# Fitting an antibody to a charged helical surface

A helical surface that mixes acidic, basic and nonpolar side chains poses a chemical problem: a binder must cover the nonpolar patches while compensating the charged groups for the water they lose. Here the target is a DUF1311 domain-containing protein from Pseudomonadota, and the binder is an antibody Fv.

Target sequence: MKRFIPVLFCLLAVPAQALDCRQASSTPDIEQCARMTQEKTEQQLNTVYRRVLKQVEAVSANPETEEQGALKKNFIEAQRLWVKFREADCRNVYSYWSGGTIRGTMYLGCMQSRAEQRIKELQQFVENQ

Starting design: VH: EVQLVESGGGLVQPKGSLKLSCAASGFSLKDYYMNWVRQAPGKGLEWVARIGNEGRFGATYYADSVKDRFTISRDDSQSMLYLQMNNLKTEDTAMYYCVRDGIDDDLVFLYALFDYWGQGTLVTVSA VL: DIQMTQSTSSLSASLGDRVTISCRASQDIDDLVNWYQQKPDGTVKVLIYYDGKLASGVPSRFSGSGSGTDYSLTISNLEQEDIATYFCQQSNVLPTTFGGGTKLEIK

The two are predicted to dock like this:
């Protein structure tokens, strides 16, 4: 039957079509999609952090208190500590799963979740209460 | 001192293949995102490919113009970065630079700050 | 993709002059602009990053400014070694993109 030729092409490793992350199902494709998403979120995190940092800098440049004068330095240190925390925390996830093929996906999930949460925390820092 | 030295350029016919190498020294390659950037003769700069550090498990990213034809890779134990170029086209003719992403302590999260560049290796794709 | 436009492709100036090279983004890039110098021999180095931070070892006669979509590189007290092509780059949105370059020559 001519309609069974597709099985032979699958055995010949037909070149992959463009990755569609809405339909990704293999472990390599799922991990690639997670990687792409994480990189976009890292850029969003950096954008949000820099925007909040500019507002923090404005407060420290014209402080009403000594604590406001120290705010910029302390704010940068808090973010630096958060980066170190996320690195350590997500490395633990990688190590826990290191015997399996999904360790990269689990690590990227940790990195993604932490970045999304941090974006919200940074945005809330400057929101009017 | 940070140094990046490219090699492997040359003359190749269309649809041919070529593998570029970049030897890194003066820093721990595993900690840095690395890139290839190219410049066609008499033209501007174009980012080609990026590969993540050990912490990002070597995640790869490509410009649309080279996707599915080029493969960036790294060997951190040998301090080497590579670019495998397949199905080459005349528009791939360029000087190819090995480029490091930089770090700024104040900003914490850097993307595409290219703080160190190699001397380049020339790829010519000609019929 | 974000288009970066350097409207001046070539510029001539005299030693000691102040030179300004312009760069325009197709959308707001939140001050994430870097500037690179490419010498005639092809060597490239970063001069200014994130719209004003001076890279290590770069003379203070180089400065960057701008906001939103409009950015510039200023070279004060132009010197012979400043003969080069200058590129702006945005690093706010994937993929990173460069301006077309401005070639600076000394009269």
């Amino acid at each position: 039957m001519k309609r069974f030729i597709p099985v032979l092409f699958c055995l010949l490793a037909v070149p992959a079509q463009a990755l569609d992350c809405r339909q990704a199902s293999s472990t390599p494709d799922i991990e690639q999609c997670a990687r792409m998403t994480q990189e976009k979120t890292e850029q969003q995190l950096n954008t949000v952090y820099r925007r909040v940092l500019k507002q923090v800098e404005a407060v420290s440049a014209n402080p009403e208190t000594e604590e406001q004068g120290a705010l910029k330095k302390n704010f940068i240190e808090a973010q630096r500590l958060w980066v170190k925390f996320r690195e350590a925390d997500c490395r633990n996830v990688y190590s826990y799963w290191s015997g399996g093929t999904i360790r990269g996906t689990m690590y990227l999930g940790c990195m993604q979740s932490r970045a999304e949460q941090r974006i919200k925390e940074l945005q809330q820092f400057v929101e009017n209460q | 001192e940070v140094q990046l030295v490219e090699s492997g350029g040359g003359l190749v016919q269309p649809k041919g293949s070529l593998k570029l190498s970049c030897a890194a020294s003066g820093f721990s390659l595993k900690d840095y995102y690395m890139n290839w950037v190219r410049q066609a003769p008499g033209k501007g700069l174009e980012w080609v490919a990026r590969i993540g550090n050990e912490g990002r498990f070597g995640a790869t990213y490509y410009a649309d113009s080279v996707k599915d034809r080029f493969t960036i890779s790294r060997d951190d134990s040998q301090s080497m970065l590579y670019l495998q170029m397949n199905n080459l086209k005349t528009e791939d003719t360029a000087m190819y630079y090995c480029v490091r992403d930089g770090i700024d302590d104040d900003l914490v999260f850097l993307y595409a700050l290219f703080d160190y560049w190699g001397q380049g290796t020339l790829v010519t794709v000609s019929a | 993709d974000i288009q970066m436009t350097q409207s001046t492709s070539s510029l001539s100036a005299s030693l000691g002059d102040r030179v300004t090279i312009s760069c325009r983004a197709s959308q707001d890039i939140d001050d994430l602009v870097n500037w690179y110098q490419q010498k005639p021999d092809g060597t490239v180095k970063v001069l200014i990053y994130y719209d004003g931070k001076l890279a290590s070892g770069v003379p203070s006669r180089f400065s960057g400014s701008g906001s939103g979509t409009d950015y510039s590189l200023t070279i004060s007290n132009l010197e012979q070694e400043d003969i080069a092509t200058y590129f702006c780059q945005q690093s706010n949105v994937l993929p990173t993109t460069f301006g077309g370059g401005t070639k600076l020559e000394i009269k």

All structures and binding effects are computed estimates that still need experimental confirmation. Binder residues are marked heavy or light and numbered sequentially along each chain.

## The heavy and light loops

In trial 1, heavy Arg56Tyr/Phe57Tyr with light Asp31Gly leaves predicted affinity about level. Two charges disappear, but neither this variant nor the starting design can be placed reliably on the target, so there are no contacts to compare.

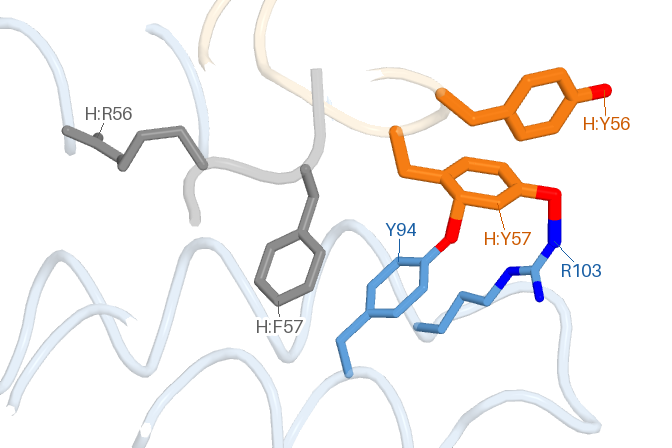
Heavy Arg56Tyr/Phe57Tyr near target Tyr94 and Arg103, with the old binder overlaid on the new pose, old side chains gray, new ones orange and target residues blue. Dashes in these pictures mark polar contacts in a single prediction; a bond that most other predictions lack is treated as absent in the text.

The short version for trial 2, heavy Tyr33His/Tyr111Gln with light Leu94Ala, is little predicted change. The small light Ala94 rests against target Glu39, while neither new heavy side chain finds a lasting partner.

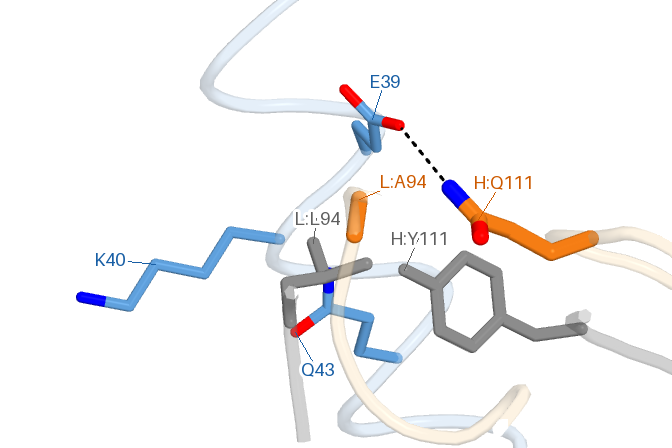
Heavy Tyr111Gln and light Leu94Ala near target Glu39, Lys40 and Gln43.

For trial 3, heavy Tyr33Trp/Gly55Ala with light Asp30Glu, the computed binding outlook is neutral. Backbone hydrogen bonds link heavy Ala55 to target Tyr107 and light Glu30 to target Arg50, but the large ring of heavy Trp33 makes no consistent contact.

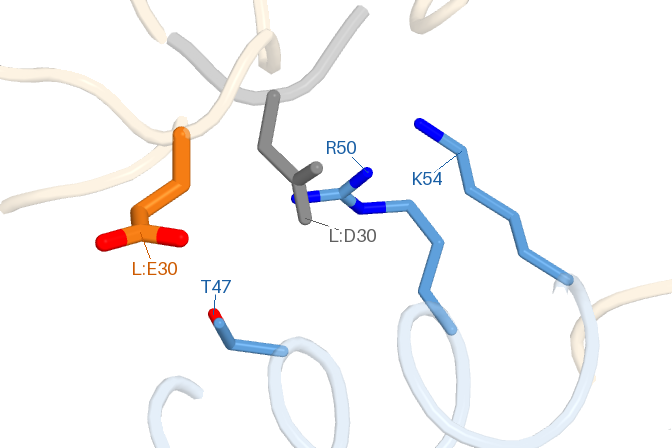
Light Asp30Glu near target Thr47, Arg50 and Lys54.

In trial 4, heavy Arg56Tyr/Phe57Val/Asp105Phe is predicted to make the antibody bind much as before. Its placement remains uncertain, so the individual side chains cannot be judged.

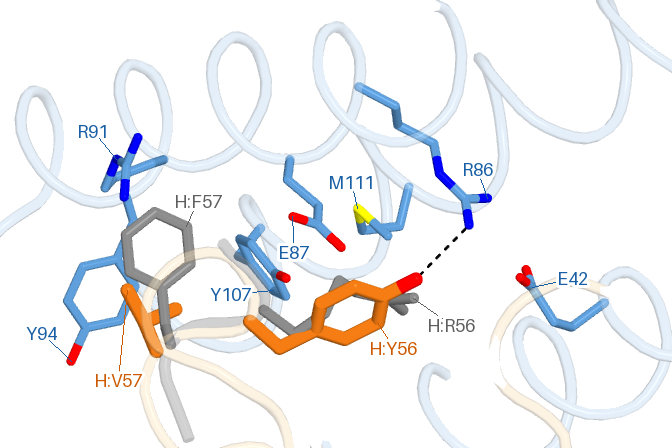
Heavy Arg56Tyr/Phe57Val near target Glu42, Arg91, Tyr94 and Tyr107, with the old binder overlaid on the new pose.

With heavy Tyr111His, trial 5 ranks alongside the starting design in predicted binding. Exchanging a phenol for a smaller imidazole in CDR-H3 leaves the binding geometry unresolved.

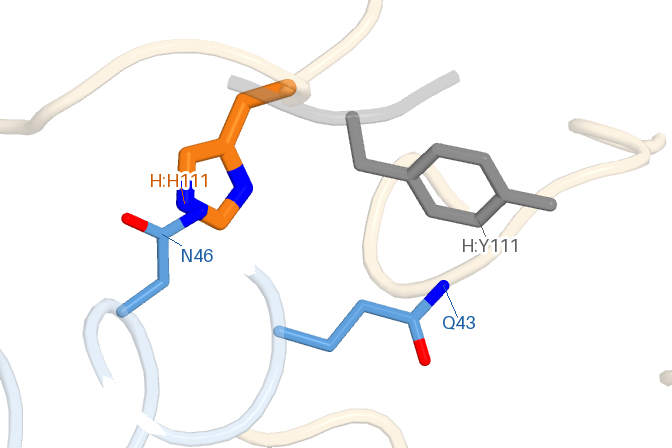
Heavy Tyr111His near target Gln43 and Asn46.

In trial 6, heavy Arg50Met/Ala59Leu with light Ser91Gln leaves predicted affinity essentially flat. Heavy Leu59 lies against target Arg35 and Leu108, while the other new residues do not steadily engage the target. The starting design remains the best design so far.

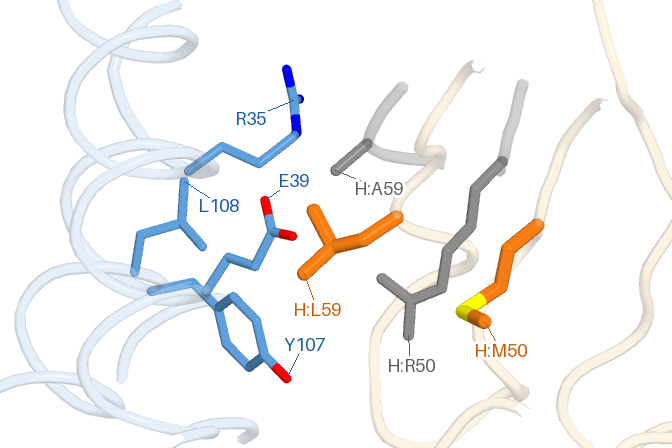
Heavy Arg50Met/Ala59Leu near target Arg35, Glu39, Tyr107 and Leu108.

## CDR-H3 and its neighboring loops

The verdict on trial 7, heavy Phe57Val/Asp106Glu with light Asn92Phe, is far better predicted binding, and all three substitutions carry forward. Where the starting design has no reliable placement, heavy Val57 in CDR-H2 now nestles against target Tyr94 and Tyr107, with a backbone hydrogen bond to the latter. In CDR-H3, heavy Glu106 forms a salt bridge with target Lys72, meets Ile76 and makes a backbone hydrogen bond to Tyr49, although it also approaches the like charge of target Glu57. Light Phe92 only grazes target Thr47.

Glutamate is one methylene longer than aspartate, which may help it reach the lysine. No substitution earns sole credit, however, and heavy Val57 appears in trial 4, in different company, without a gain.

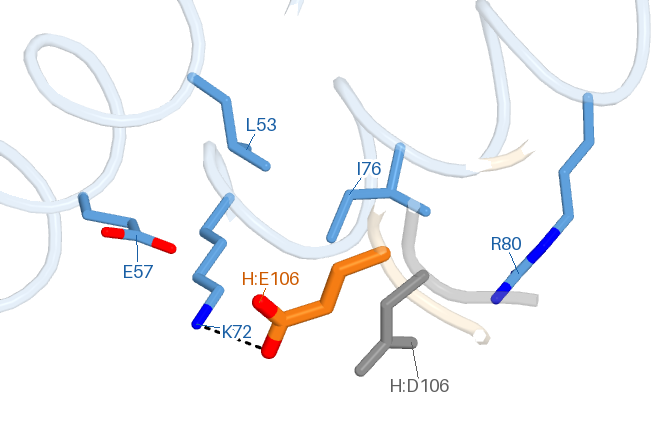
Heavy Asp106Glu near target Leu53, Glu57, Lys72, Ile76 and Arg80.

For trial 8, heavy Leu110Gly with light Val93Thr/Pro95Tyr, the predicted binding outlook is positive, and the set is kept. Light Pro95 in CDR-L3 has no stable target partner, whereas tyrosine, with its broad ring and hydroxyl, both lies against target Glu39 and hydrogen-bonds to it. Heavy position 110 stays disengaged, and light position 93 still brushes target Gln43.

Elsewhere, light Asp51 gains salt bridges with target Arg50 and Lys54, and heavy Tyr111 meets target Asn46. Some benefit may therefore come from a shift in the overall fit.

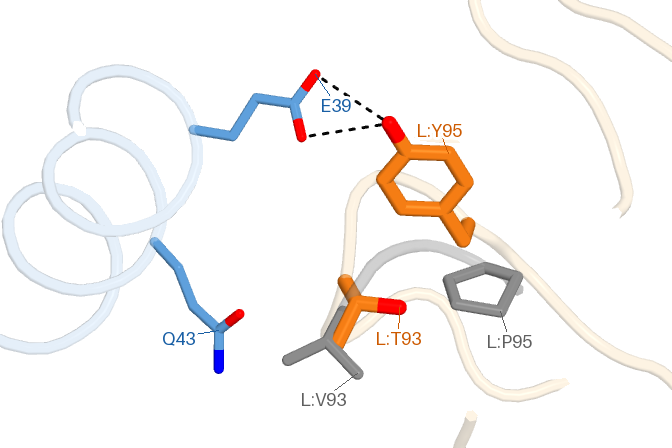
Light Val93Thr/Pro95Tyr near target Glu39 and Gln43.

In trial 9, heavy Asp105Glu/Leu107Val/Leu113Pro is predicted to make the antibody bind better, and this becomes the best design so far. Heavy Asp105 only skims target Ile76 and Arg80; the longer glutamate settles against Ile76 and makes a backbone hydrogen bond to target Tyr49, as heavy Glu106 loses its own. Heavy Val107 preserves the leucine's contact with target Arg50, and heavy position 113 remains without a steady partner.

Heavy Val108 trades target Arg80 for packing against Leu45 and a backbone hydrogen bond to Asn46. Heavy Arg56 leaves target Met111 and gains a hydrogen bond to Gln38. CDR-H3 seems to reseat as a whole, and the individual contributions cannot be separated.

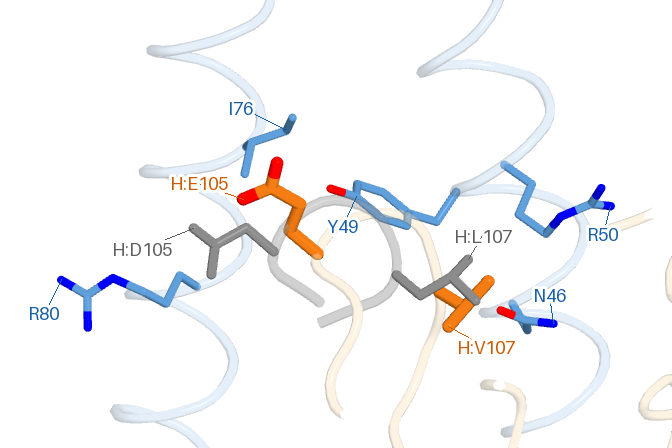
Heavy Asp105Glu/Leu107Val near target Asn46, Tyr49, Arg50, Ile76 and Arg80.

## CDR-H2 and the light-chain contacts

With heavy Val57Leu/Glu105Asp and light Leu32Ser, trial 10 ranks far below the best design so far in predicted binding and is discarded. Heavy Leu57 still touches target Tyr94 and Tyr107 but lacks the backbone hydrogen bond. Shortening heavy position 105 gives up the bond to target Tyr49, while light Ser32 replaces packing against target Arg50 with a hydrogen bond. The unchanged heavy Glu106 also loses target Leu53 and its salt bridge with Lys72. The new polar contact apparently cannot offset these scattered losses.

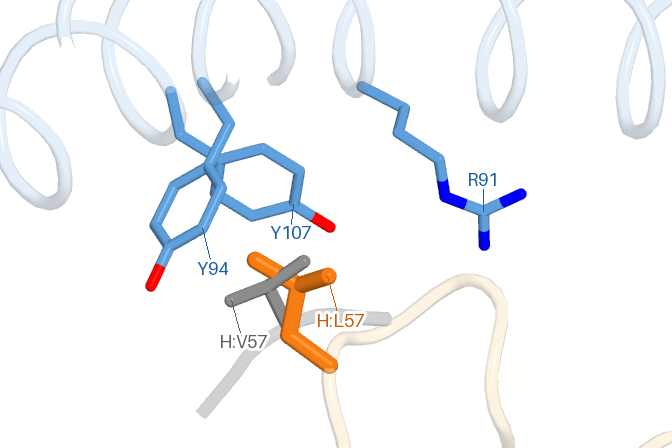
Heavy Val57Leu near target Arg91, Tyr94 and Tyr107.

In trial 11, heavy Arg56Ile with light Asp30Glu/Tyr95His sends predicted affinity sharply down, and the set is dropped. Heavy Ile56 rests against target Arg91 and Tyr107 but cannot reproduce arginine's hydrogen bond to target Gln38 or salt bridge with Glu42. Light Glu30 keeps its charge yet loses the salt bridge and backbone hydrogen bond to target Arg50, so a longer acid does not always pair better. Light His95 retains a hydrogen bond to target Glu39 without the packing. Heavy Glu106 again loses its bridge to target Lys72.

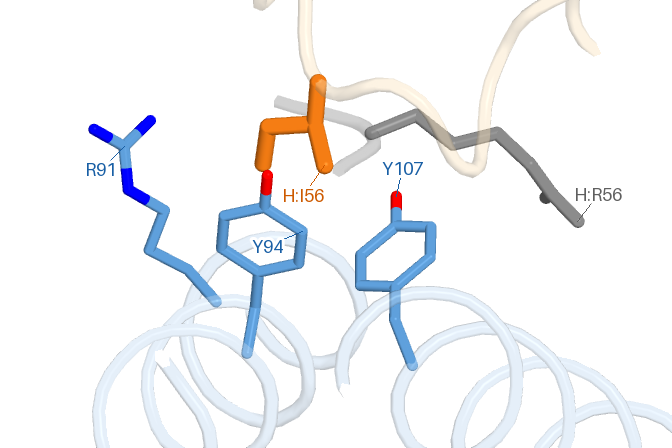
Heavy Arg56Ile near target Arg91, Tyr94 and Tyr107, with the old binder overlaid on the new pose.

The short version for trial 12, heavy Arg56Thr/Val107Ile with light Tyr50Phe, is far worse predicted binding, and nothing is kept. Short, neutral heavy Thr56 forfeits arginine's polar contacts and merely grazes target Arg91 and Tyr107. Heavy position 107 moves from target Arg50 to Asn46, while light position 50 brushes target Arg50 with either ring. The links from heavy Val57's backbone to target Tyr107 and from heavy Glu106 to target Lys72 also disappear, suggesting a disturbance across both heavy loops.

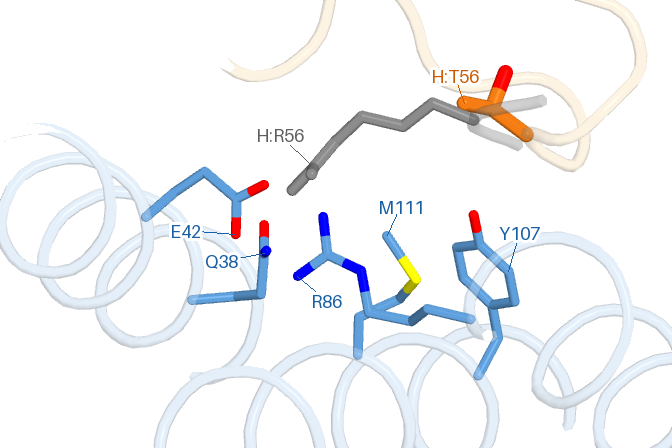
Heavy Arg56Thr near target Gln38, Glu42, Arg86, Tyr107 and Met111.

For trial 13, light Asp30Ser/Phe92Val/Tyr95Leu, the computed binding outlook is strongly negative, and the variant is set aside. Light Ser30 keeps the backbone hydrogen bond to target Arg50 but has no charge for a salt bridge. Without aromatic rings, light Val92 and Leu95 scarcely reach target Gln43 and Glu39, respectively. Although only the light chain changes, heavy Glu106 once more loses its bridge to target Lys72.

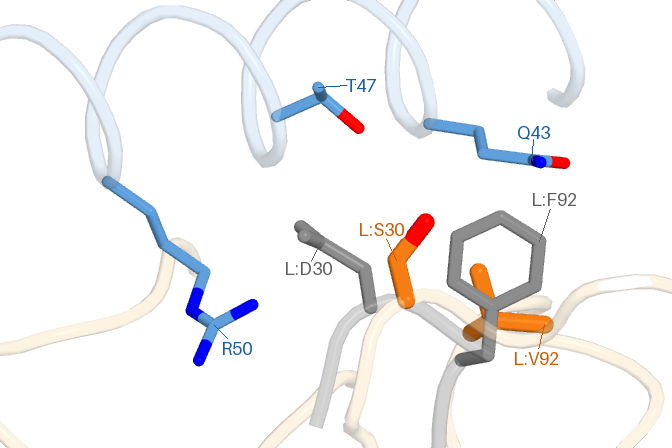
Light Asp30Ser/Phe92Val near target Gln43, Thr47 and Arg50.

In trial 14, heavy Glu54Asp is predicted to make the antibody bind far worse and is not retained. Aspartate forms a salt bridge with target Arg91 in place of a backbone hydrogen bond, which looks attractive locally. But heavy Arg56 loses target Gln38 and Glu42 and now lies near the positive charge of target Arg91 instead of Arg86. The shorter acid probably gains its partner at its neighbor's expense.

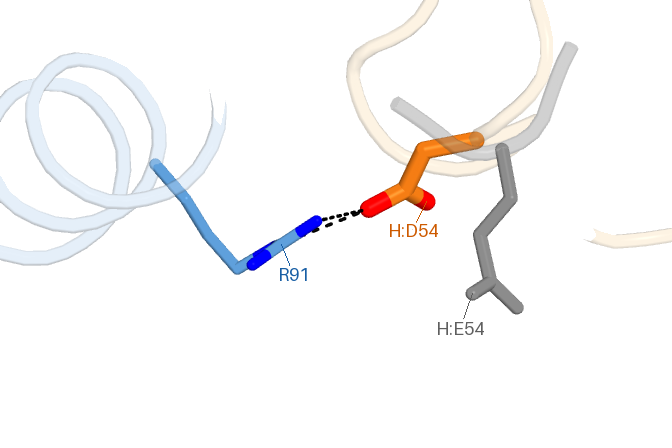
Heavy Glu54Asp near target Arg91.

With heavy Gly58Ala, trial 15 ranks far below the best design so far in predicted binding and is also dropped. Glycine only skims target Arg35 and alanine has no lasting contact, yet heavy Arg56 again loses target Gln38 and Glu42. Glycine allows backbone angles that alanine disfavors, so the added methyl may reshape the loop that presents the arginine.

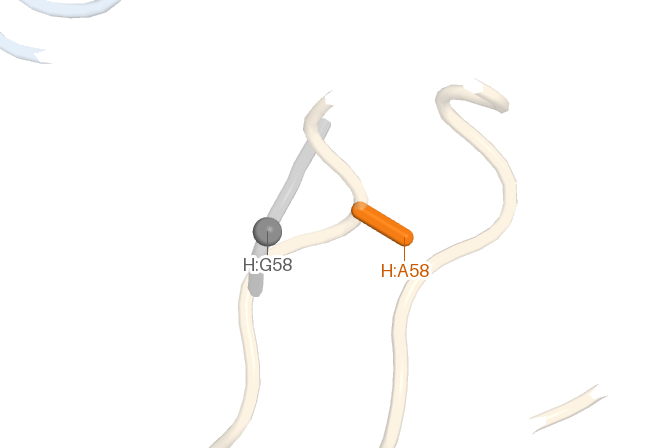
Heavy Gly58Ala, with no target residue close enough to draw.

In trial 16, light Thr93Val moves predicted affinity up, and this return to the starting residue is kept. Both side chains only brush target Gln43. Heavy Glu106 no longer sits close to target Glu57, which may ease repulsion, but the local contacts do not explain the gain. The result suggests that the threonine in trial 8 is carried along by its companions.

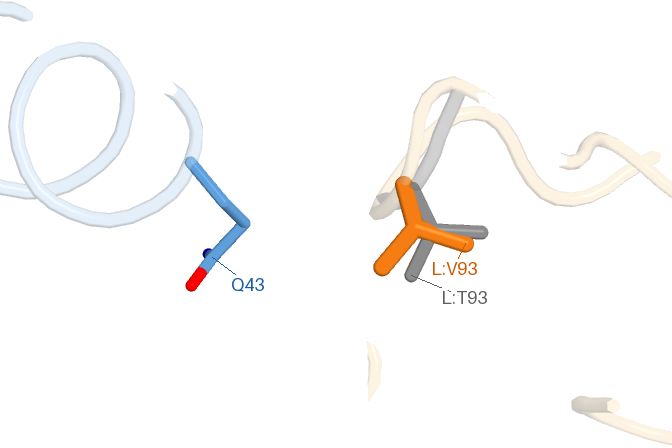
Light Thr93Val near target Gln43.

## The whole interface

The design from trial 16 is the best overall, with far better predicted binding than the start. It carries heavy Phe57Val/Asp105Glu/Asp106Glu/Leu107Val/Leu110Gly/Leu113Pro and light Asn92Phe/Pro95Tyr.

Final design: VH: EVQLVESGGGLVQPKGSLKLSCAASGFSLKDYYMNWVRQAPGKGLEWVARIGNEGRVGATYYADSVKDRFTISRDDSQSMLYLQMNNLKTEDTAMYYCVRDGIDEEVVFGYAPFDYWGQGTLVTVSA VL: DIQMTQSTSSLSASLGDRVTISCRASQDIDDLVNWYQQKPDGTVKVLIYYDGKLASGVPSRFSGSGSGTDYSLTISNLEQEDIATYFCQQSFVLYTTFGGGTKLEIK

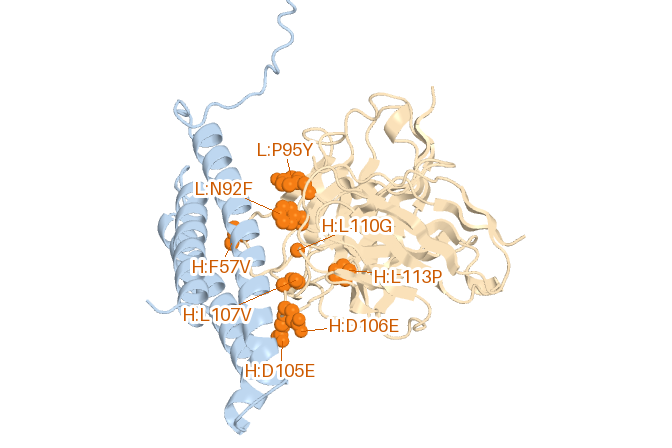
The final complex, with the target pale blue, the binder pale orange and side chains that differ from the start as orange spheres.

The predictions favor complementary charges spread across the site: heavy Arg56 for target Glu42, heavy Glu106 for target Lys72, light Asp30 for target Arg50, and light Asp51 for target Arg50 and Lys54.

For packing, they favor compact heavy Val57 against target Tyr94 and Tyr107, and heavy Glu105 long enough to meet target Ile76. Heavy Val107, Val108, Phe109 and Tyr111 cover the helical surface, while aromatic light Phe92 and Tyr95 meet target Gln43 and Glu39. Many of these preferences rest on grouped substitutions or contacts alone; single substitutions support heavy Glu54 over aspartate, heavy Gly58 over alanine and light Val93 over threonine.

The predictions disfavor replacing or displacing heavy Arg56, stripping the light loops of their acid and rings, and combinations that separate heavy Glu106 from target Lys72. Even a conservative substitution should be judged by what it does to these contacts as well as its own.